# Design review: a minibinder against a DinB-like domain-containing protein

The target was a DinB-like domain-containing protein.

Target sequence: MNLLQASLTGGAAFREVDALLGDLTYDEARHPAVPHTLAELIAHLRVTTRASLDLVTGQAQEWPDDLDVWPAPPATEAEFDALLTDLRLMLAEASALARDPSSRARDVLTDLAVHNAYHWGQVALLRRQAGTEFEEVFE

Starting binder: SKRDELIEELLEEQDEFHQEVLAAIKALRDSDDGGEGRANASFKLIQEMFKFFFEKIEEYDDAILQQ

Modelled complex:
Amino acid sequence: MNLLQASLTGGAAFREVDALLGDLTYDEARHPAVPHTLAELIAHLRVTTRASLDLVTGQAQEWPDDLDVWPAPPATEAEFDALLTDLRLMLAEASALARDPSSRARDVLTDLAVHNAYHWGQVALLRRQAGTEFEEVFE
Amino acid sequence: SKRDELIEELLEEQDEFHQEVLAAIKALRDSDDGGEGRANASFKLIQEMFKFFFEKIEEYDDAILQQ
Repeated sequence: MNLLQASLTGGAAFREVDALLGDLTYDEARHPAVPHTLAELIAHLRVTTRASLDLVTGQAQEWPDDLDVWPAPPATEAEFDALLTDLRLMLAEASALARDPSSRARDVLTDLAVHNAYHWGQVALLRRQAGTEFEEVFE
Repeated sequence: SKRDELIEELLEEQDEFHQEVLAAIKALRDSDDGGEGRANASFKLIQEMFKFFFEKIEEYDDAILQQ
């Protein structure tokens, strides 16, 4: 596994990224949060990861001008579970494409890794916020 | 709440660092002629992002344990 692959799947913090997603439930994901719910972030990451992969594979030649990068979050647990499964499969695809990328693919996948790393930080903190029933007891 | 205020502060710190990384990535692409040097520097920045972000999570966990 090279450094770009590790950055996409959490190789430098590999277990931390899998832990962030592996047990994330819909109840956590729909918990009210600012700036975004976890469900909104997962939907955002799926859309932006898909768009990046399309650039790498040549299915798109440039970033779509009118892409809705903040789509409506899933309305049901089944929709959220499917969304999360899709994202995890797309991250595996990104890692596979990062094995021996062209120069252009390397730049696209580097931008993806930076974007996703930022949102993993948000996910980790927002999961802390969602995971407690006793927010008021700390006042 | 105090938890909400702490989370918001830590999210802001992560966002500020993210902006620094984006600027550094752009500078690498603007000044580098491409190749392995740019790739390695970019990966180091991503590793520093993960380190910074998980340190902020640890700060939250430590603050909560003091209660």

All structures and binding outcomes here were computed, and none was measured.

## The two binder helices and the tail

Trial 1 set Asp4 to Tyr, Gln14 to Asn and His18 to Leu against the starting design, the first incumbent: predicted binding was far weaker. On helix 1, Asp4 had hydrogen-bonded to target Gln129, Gln14 had rested on target Gly121 and Leu125, and His18 on target Tyr118. The variant could not be placed reliably, and no single change could be blamed.

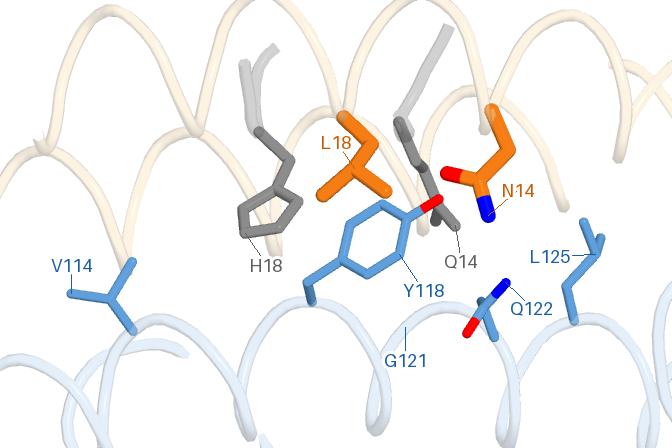
Gln14 to Asn and His18 to Leu, with old side chains gray, new ones orange, and target residues including Tyr118, Gly121 and Leu125 blue. Here and below, any dashes link polar atoms that lie close in one sampled model; only those that persist from model to model count as bonds in the text.

For the Gln67 to Leu variant in trial 2, binding was expected to be weaker than the incumbent's. Neither side chain at the binder's tail held a lasting contact, so the interface did not explain the loss.

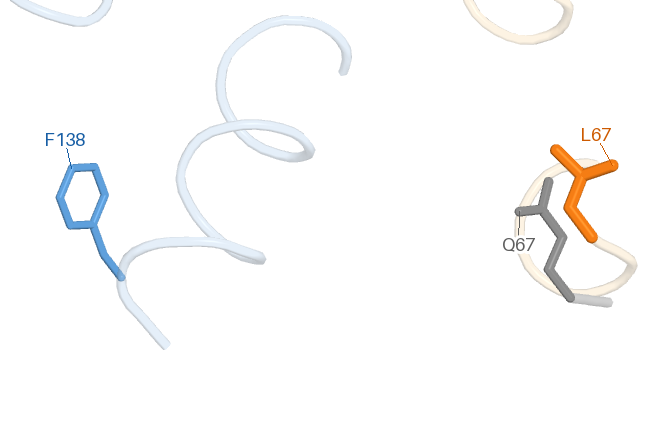
Gln67 to Leu, shown with target Phe138.

In trial 3, the predicted outcome for Glu36 to Leu, Phe53 to Met and Lys56 to Gln, all on helix 2, was a large loss against the incumbent. Phe53 had covered target Ala117, Tyr118 and Gly121, whereas Met53 met Gly121 and Ala124. Gln56 settled onto target Leu125, and position 36 stayed unengaged. Binder Arg29 also lost its salt bridge to target Asp107, which may have contributed.

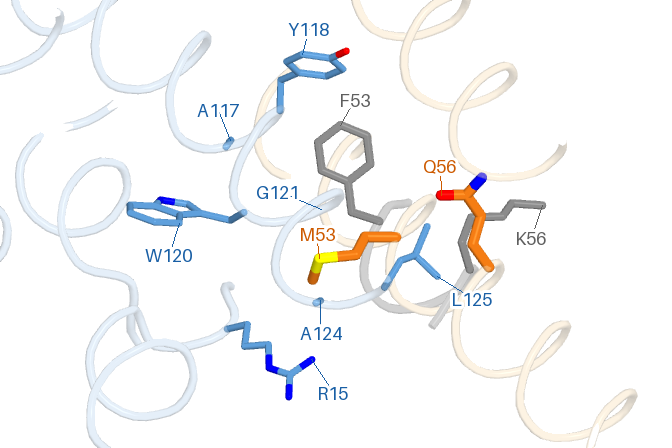
Phe53 to Met and Lys56 to Gln, with target Ala117, Tyr118, Gly121, Ala124 and Leu125.

## Target Arg106, Asp107 and the adjoining nonpolar face

Introduced together in trial 4, Val21 to Ser, Leu22 to Gln and Ala39 to Lys were a large setback for predicted binding. The polar replacements on helix 1 gave up faint contacts with target Val114, while Lys39 put a positive charge beside target Arg106. Repulsion and reduced nonpolar cover were both plausible causes.

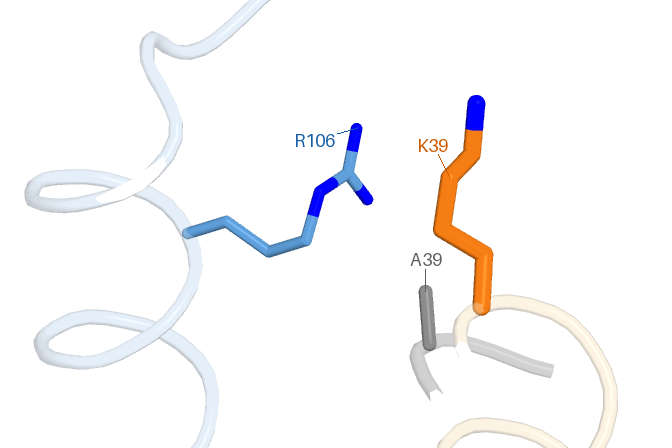
Ala39 to Lys, with target Arg106.

Trial 5 changed Arg29 to Ala, and the computed call was binding much weakened relative to the incumbent. From helix 1, Arg29 had formed salt bridges with target Asp107 and Asp111 and a hydrogen bond to the Asp107 backbone. Alanine can make none of these, and no dependable binding mode emerged, suggesting that this arginine was an anchor.

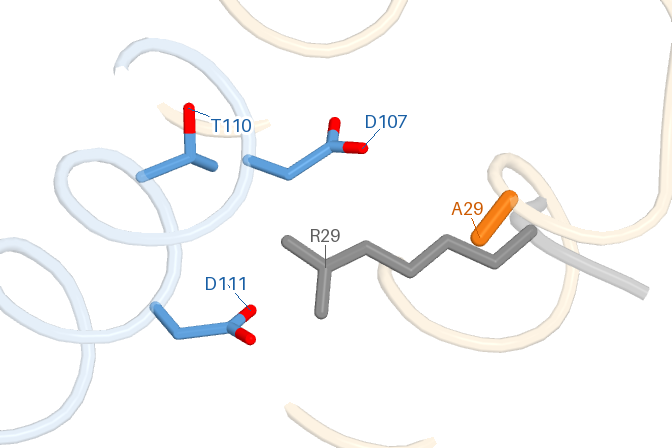
Arg29 to Ala, with target Asp107, Thr110 and Asp111.

Trial 6 set Arg29 to Gln, Phe50 to Val and Lys56 to Tyr against the incumbent: modelled binding was far weaker. Glutamine removed the charge facing the target's aspartates, and valine replaced a ring that had lain against target Val17, Ala117 and Trp120. The complex was too uncertain to assign new contacts, though losing Arg29 might have been enough.

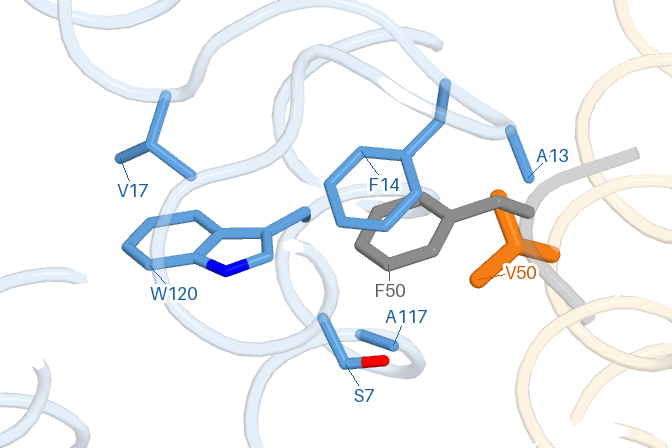
Phe50 to Val, with target Phe14, Val17, Ala117 and Trp120.

For trial 7's variant, Arg38 to Phe, Met49 to Phe and Ile57 to Met, expected binding was far weaker than the incumbent's. On helix 2, position 38 traded a salt bridge with target Asp107 for contact with target Arg106 and Thr110. Phe49 lost methionine's contact with target Val114, while Met57 kept isoleucine's partners, making the first two changes the likelier causes.

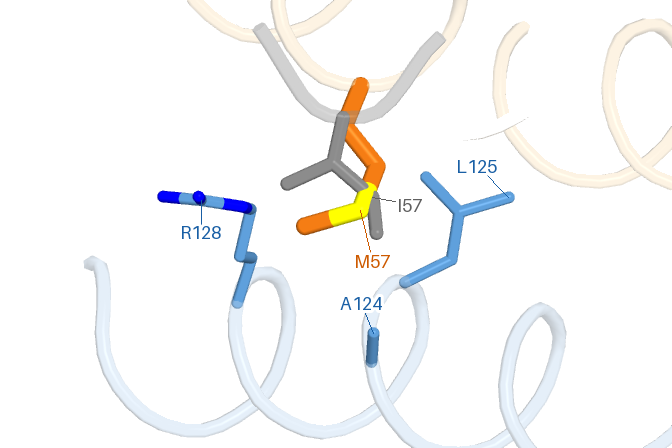
Ile57 to Met, with target Ala124, Leu125 and Arg128.

## The target helix from Val114 to Leu125

In trial 8, the predicted outcome for Leu11 to Ile was a loss against the incumbent, still the starting design. Leucine on helix 1 had reached target Gln122 and Leu125, but isoleucine kept only Gln122. Branching closer to the backbone may have fitted this site less well.

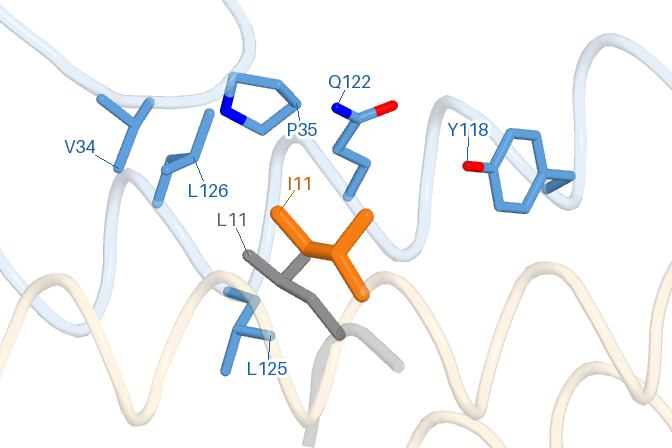
Leu11 to Ile, with target Val34, Gln122 and Leu125.

Introduced alone in trial 9, His18 to Tyr was an improvement for predicted binding and was carried forward. Histidine had contacted only target Tyr118, whereas tyrosine also reached target Val114 and His115. The larger ring probably covered more of this helical surface.

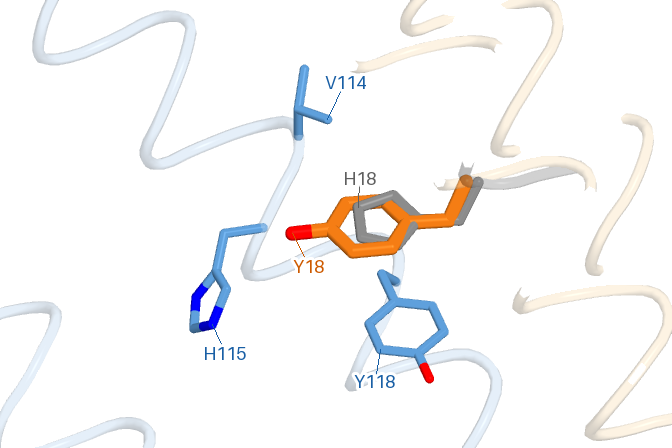
His18 to Tyr, with target Val114, His115 and Tyr118.

Trial 10 combined Arg38 to Leu, Ala39 to Glu and Met49 to Phe, and the computed call was binding much weakened relative to the new incumbent. Leu38 met target Thr110 but lost the bridge to Asp107, Glu39 leaned on target Arg106, and Phe49 exchanged target Val114 for Tyr118. The whole binder shifted, possibly to accommodate the rigid ring at position 49.

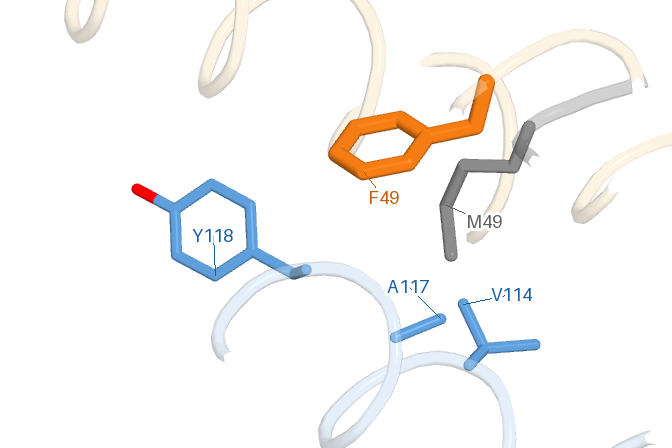
Met49 to Phe, with target Val114, Ala117 and Tyr118.

Trial 11 set Gln14 to Met, Ala39 to His and Phe53 to Asn against the incumbent: predicted binding was stronger, and all three were kept. Met14 offered a less polar side chain to the same target residues, Gly121 and Leu125. His39 lay against target Arg106 and hydrogen-bonded to target Ser103. Asn53 gave up the ring's packing against target Ala117 and Tyr118 but hydrogen-bonded to the Ala117 backbone. Any of these could have helped.

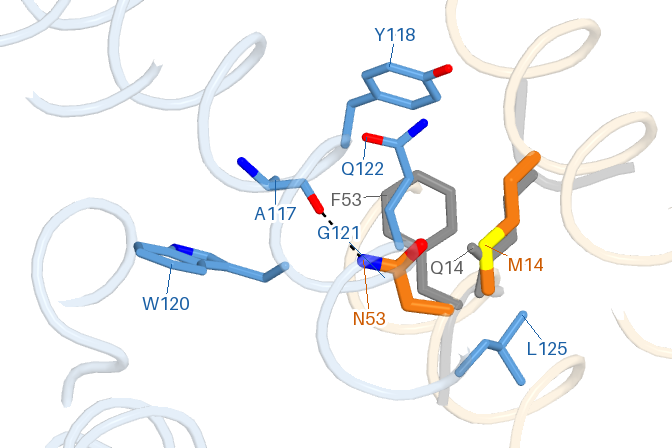
Gln14 to Met and Phe53 to Asn, with target Ala117, Tyr118, Gly121 and Leu125.

For trial 12's variant, Ile25 to Val, Phe43 to Leu and Met49 to Leu, expected binding was on par with the incumbent's, and the changes were dropped. Val25 only grazed the target, much as isoleucine had. Leu43 added target Leu4 to Leu3, while Leu49 kept target Val114 and Ala117 but lost Tyr118. These nonpolar swaps appeared to be tolerated together.

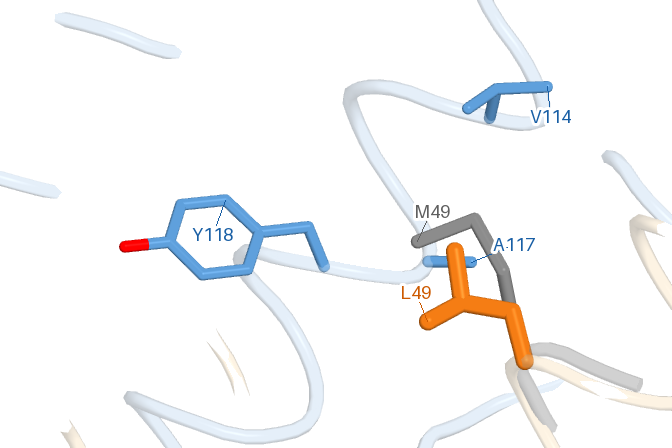
Met49 to Leu, with target Val114, Ala117 and Tyr118.

## The target loops and neighboring helix

In trial 13, the predicted outcome for Leu11 to Gln, Phe50 to Ile and Phe54 to Asp was a gain, and this variant became the incumbent. Gln11 hydrogen-bonded to target Gln122 and the backbone of target Val34. Ile50 kept target Ala117 and exchanged target Ser7 for Phe14. Asp54 replaced a ring lying against target Glu16 with a salt bridge to target Arg15. Better pairing with polar groups was a plausible reason, although no change was isolated.

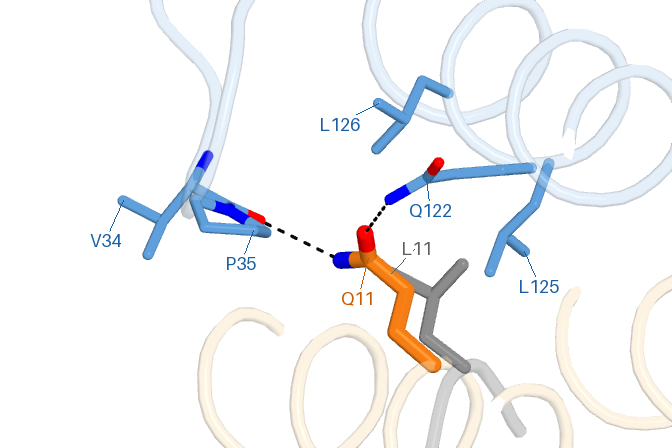
Leu11 to Gln, with target Val34, Pro35, Gln122 and Leu125.

Introduced in trial 14, Ile7 to Val, Asn40 to Ala and Gln47 to Met were neutral for predicted binding and were not kept. Val7 retained target Leu125 and Gln129, and Ala40 lost only a glancing contact with target Leu3. Met47 stayed on target Phe14, trading a hydrogen bond to the target's Ala12 backbone for contact with Ala13, perhaps an even exchange.

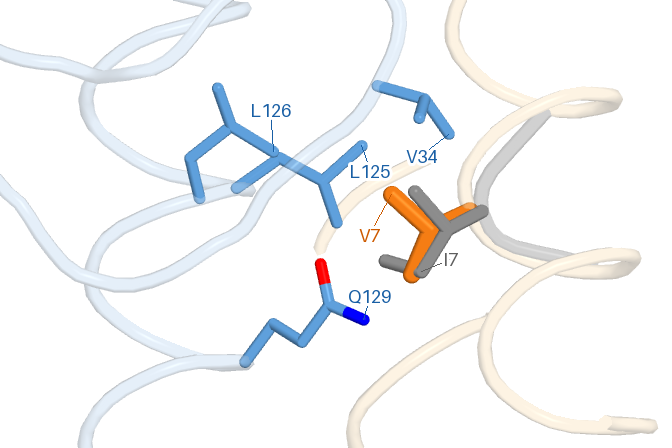
Ile7 to Val, with target Leu125 and Gln129.

Trial 15 combined Asp15 to Glu, Arg38 to Lys and Gln47 to Met, and the computed call was essentially unchanged binding, so the incumbent stayed. Glu15 remained against target Tyr118, and Met47 again met target Ala13 and Phe14. Lys38 lost the salt bridge to target Asp107, so losing that bridge alone probably did not explain trials 7 and 10.

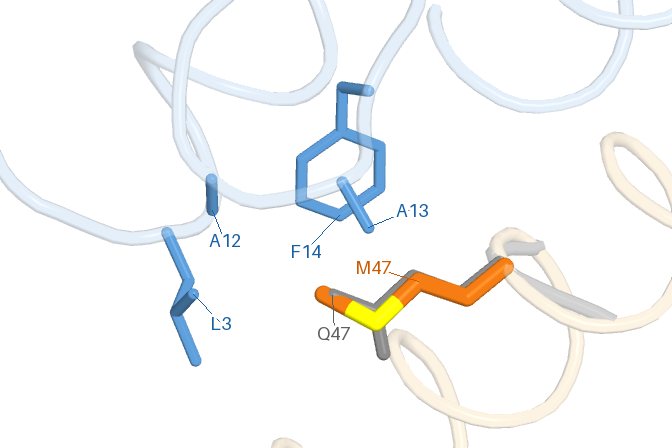
Gln47 to Met, with target Ala12, Ala13 and Phe14.

Trial 16 set Asp15 to Lys against the incumbent: modelled binding was about equivalent, and the change was not adopted. Both side chains rested on target Tyr118, suggesting that charge mattered little at this position.

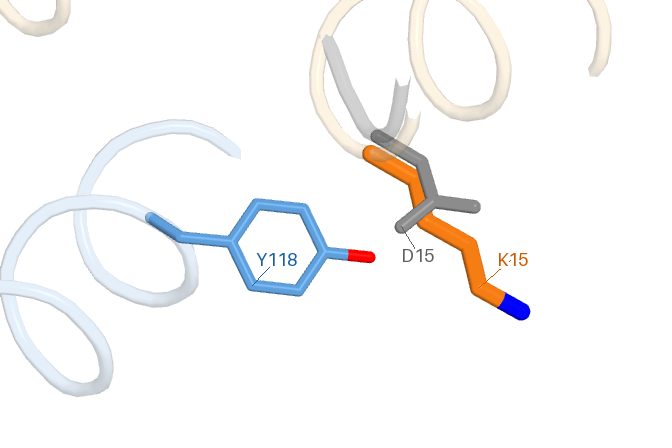
Asp15 to Lys, with target Tyr118.

## The whole interface

The best design came from trial 13, with a confidently modelled interface and predicted binding far stronger than the start's. It carried Leu11 to Gln, Gln14 to Met, His18 to Tyr, Ala39 to His, Phe50 to Ile, Phe53 to Asn and Phe54 to Asp.

Final binder: SKRDELIEELQEEMDEFYQEVLAAIKALRDSDDGGEGRHNASFKLIQEMIKFNDEKIEEYDDAILQQ

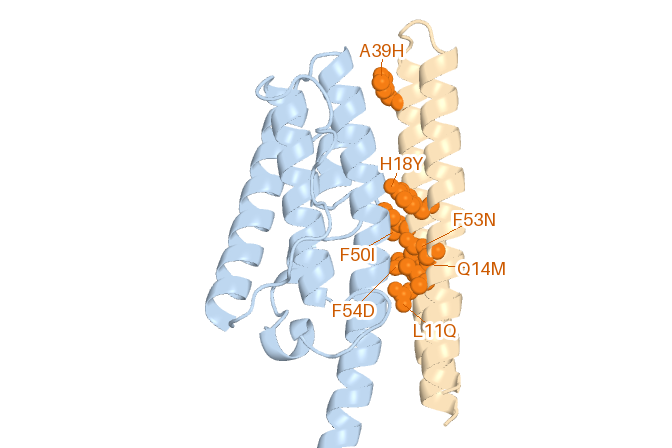
The final complex, with the target pale blue, the binder pale orange and side chains that differ from the start as orange spheres.

The predictions most clearly favored arginine at binder position 29, facing target Asp107 and Asp111, and tyrosine at 18, spanning target Val114, His115 and Tyr118. Nonpolar binder residues at 7, 43, 46, 49, 50 and 57 supplied much of the remaining packing. Met14, His39 and Asn53 in the binder were favored only as a group, and the hydrogen bonds of the latter two did not persist in the final model. Also favored jointly were a hydrogen-bonding side chain at binder position 11, isoleucine at 50 and an acid at 54 facing target Arg15. Binder position 15 accepted either charge.

The predictions argued against removing binder Arg29, placing isoleucine at 11 or, for unexplained reasons, ending the chain with leucine. Less certainly, because these changes came in combinations, they disfavored lysine at 39 beside target Arg106, polar residues at 21 and 22, and phenylalanine at 49 paired with a nonpolar residue at 38.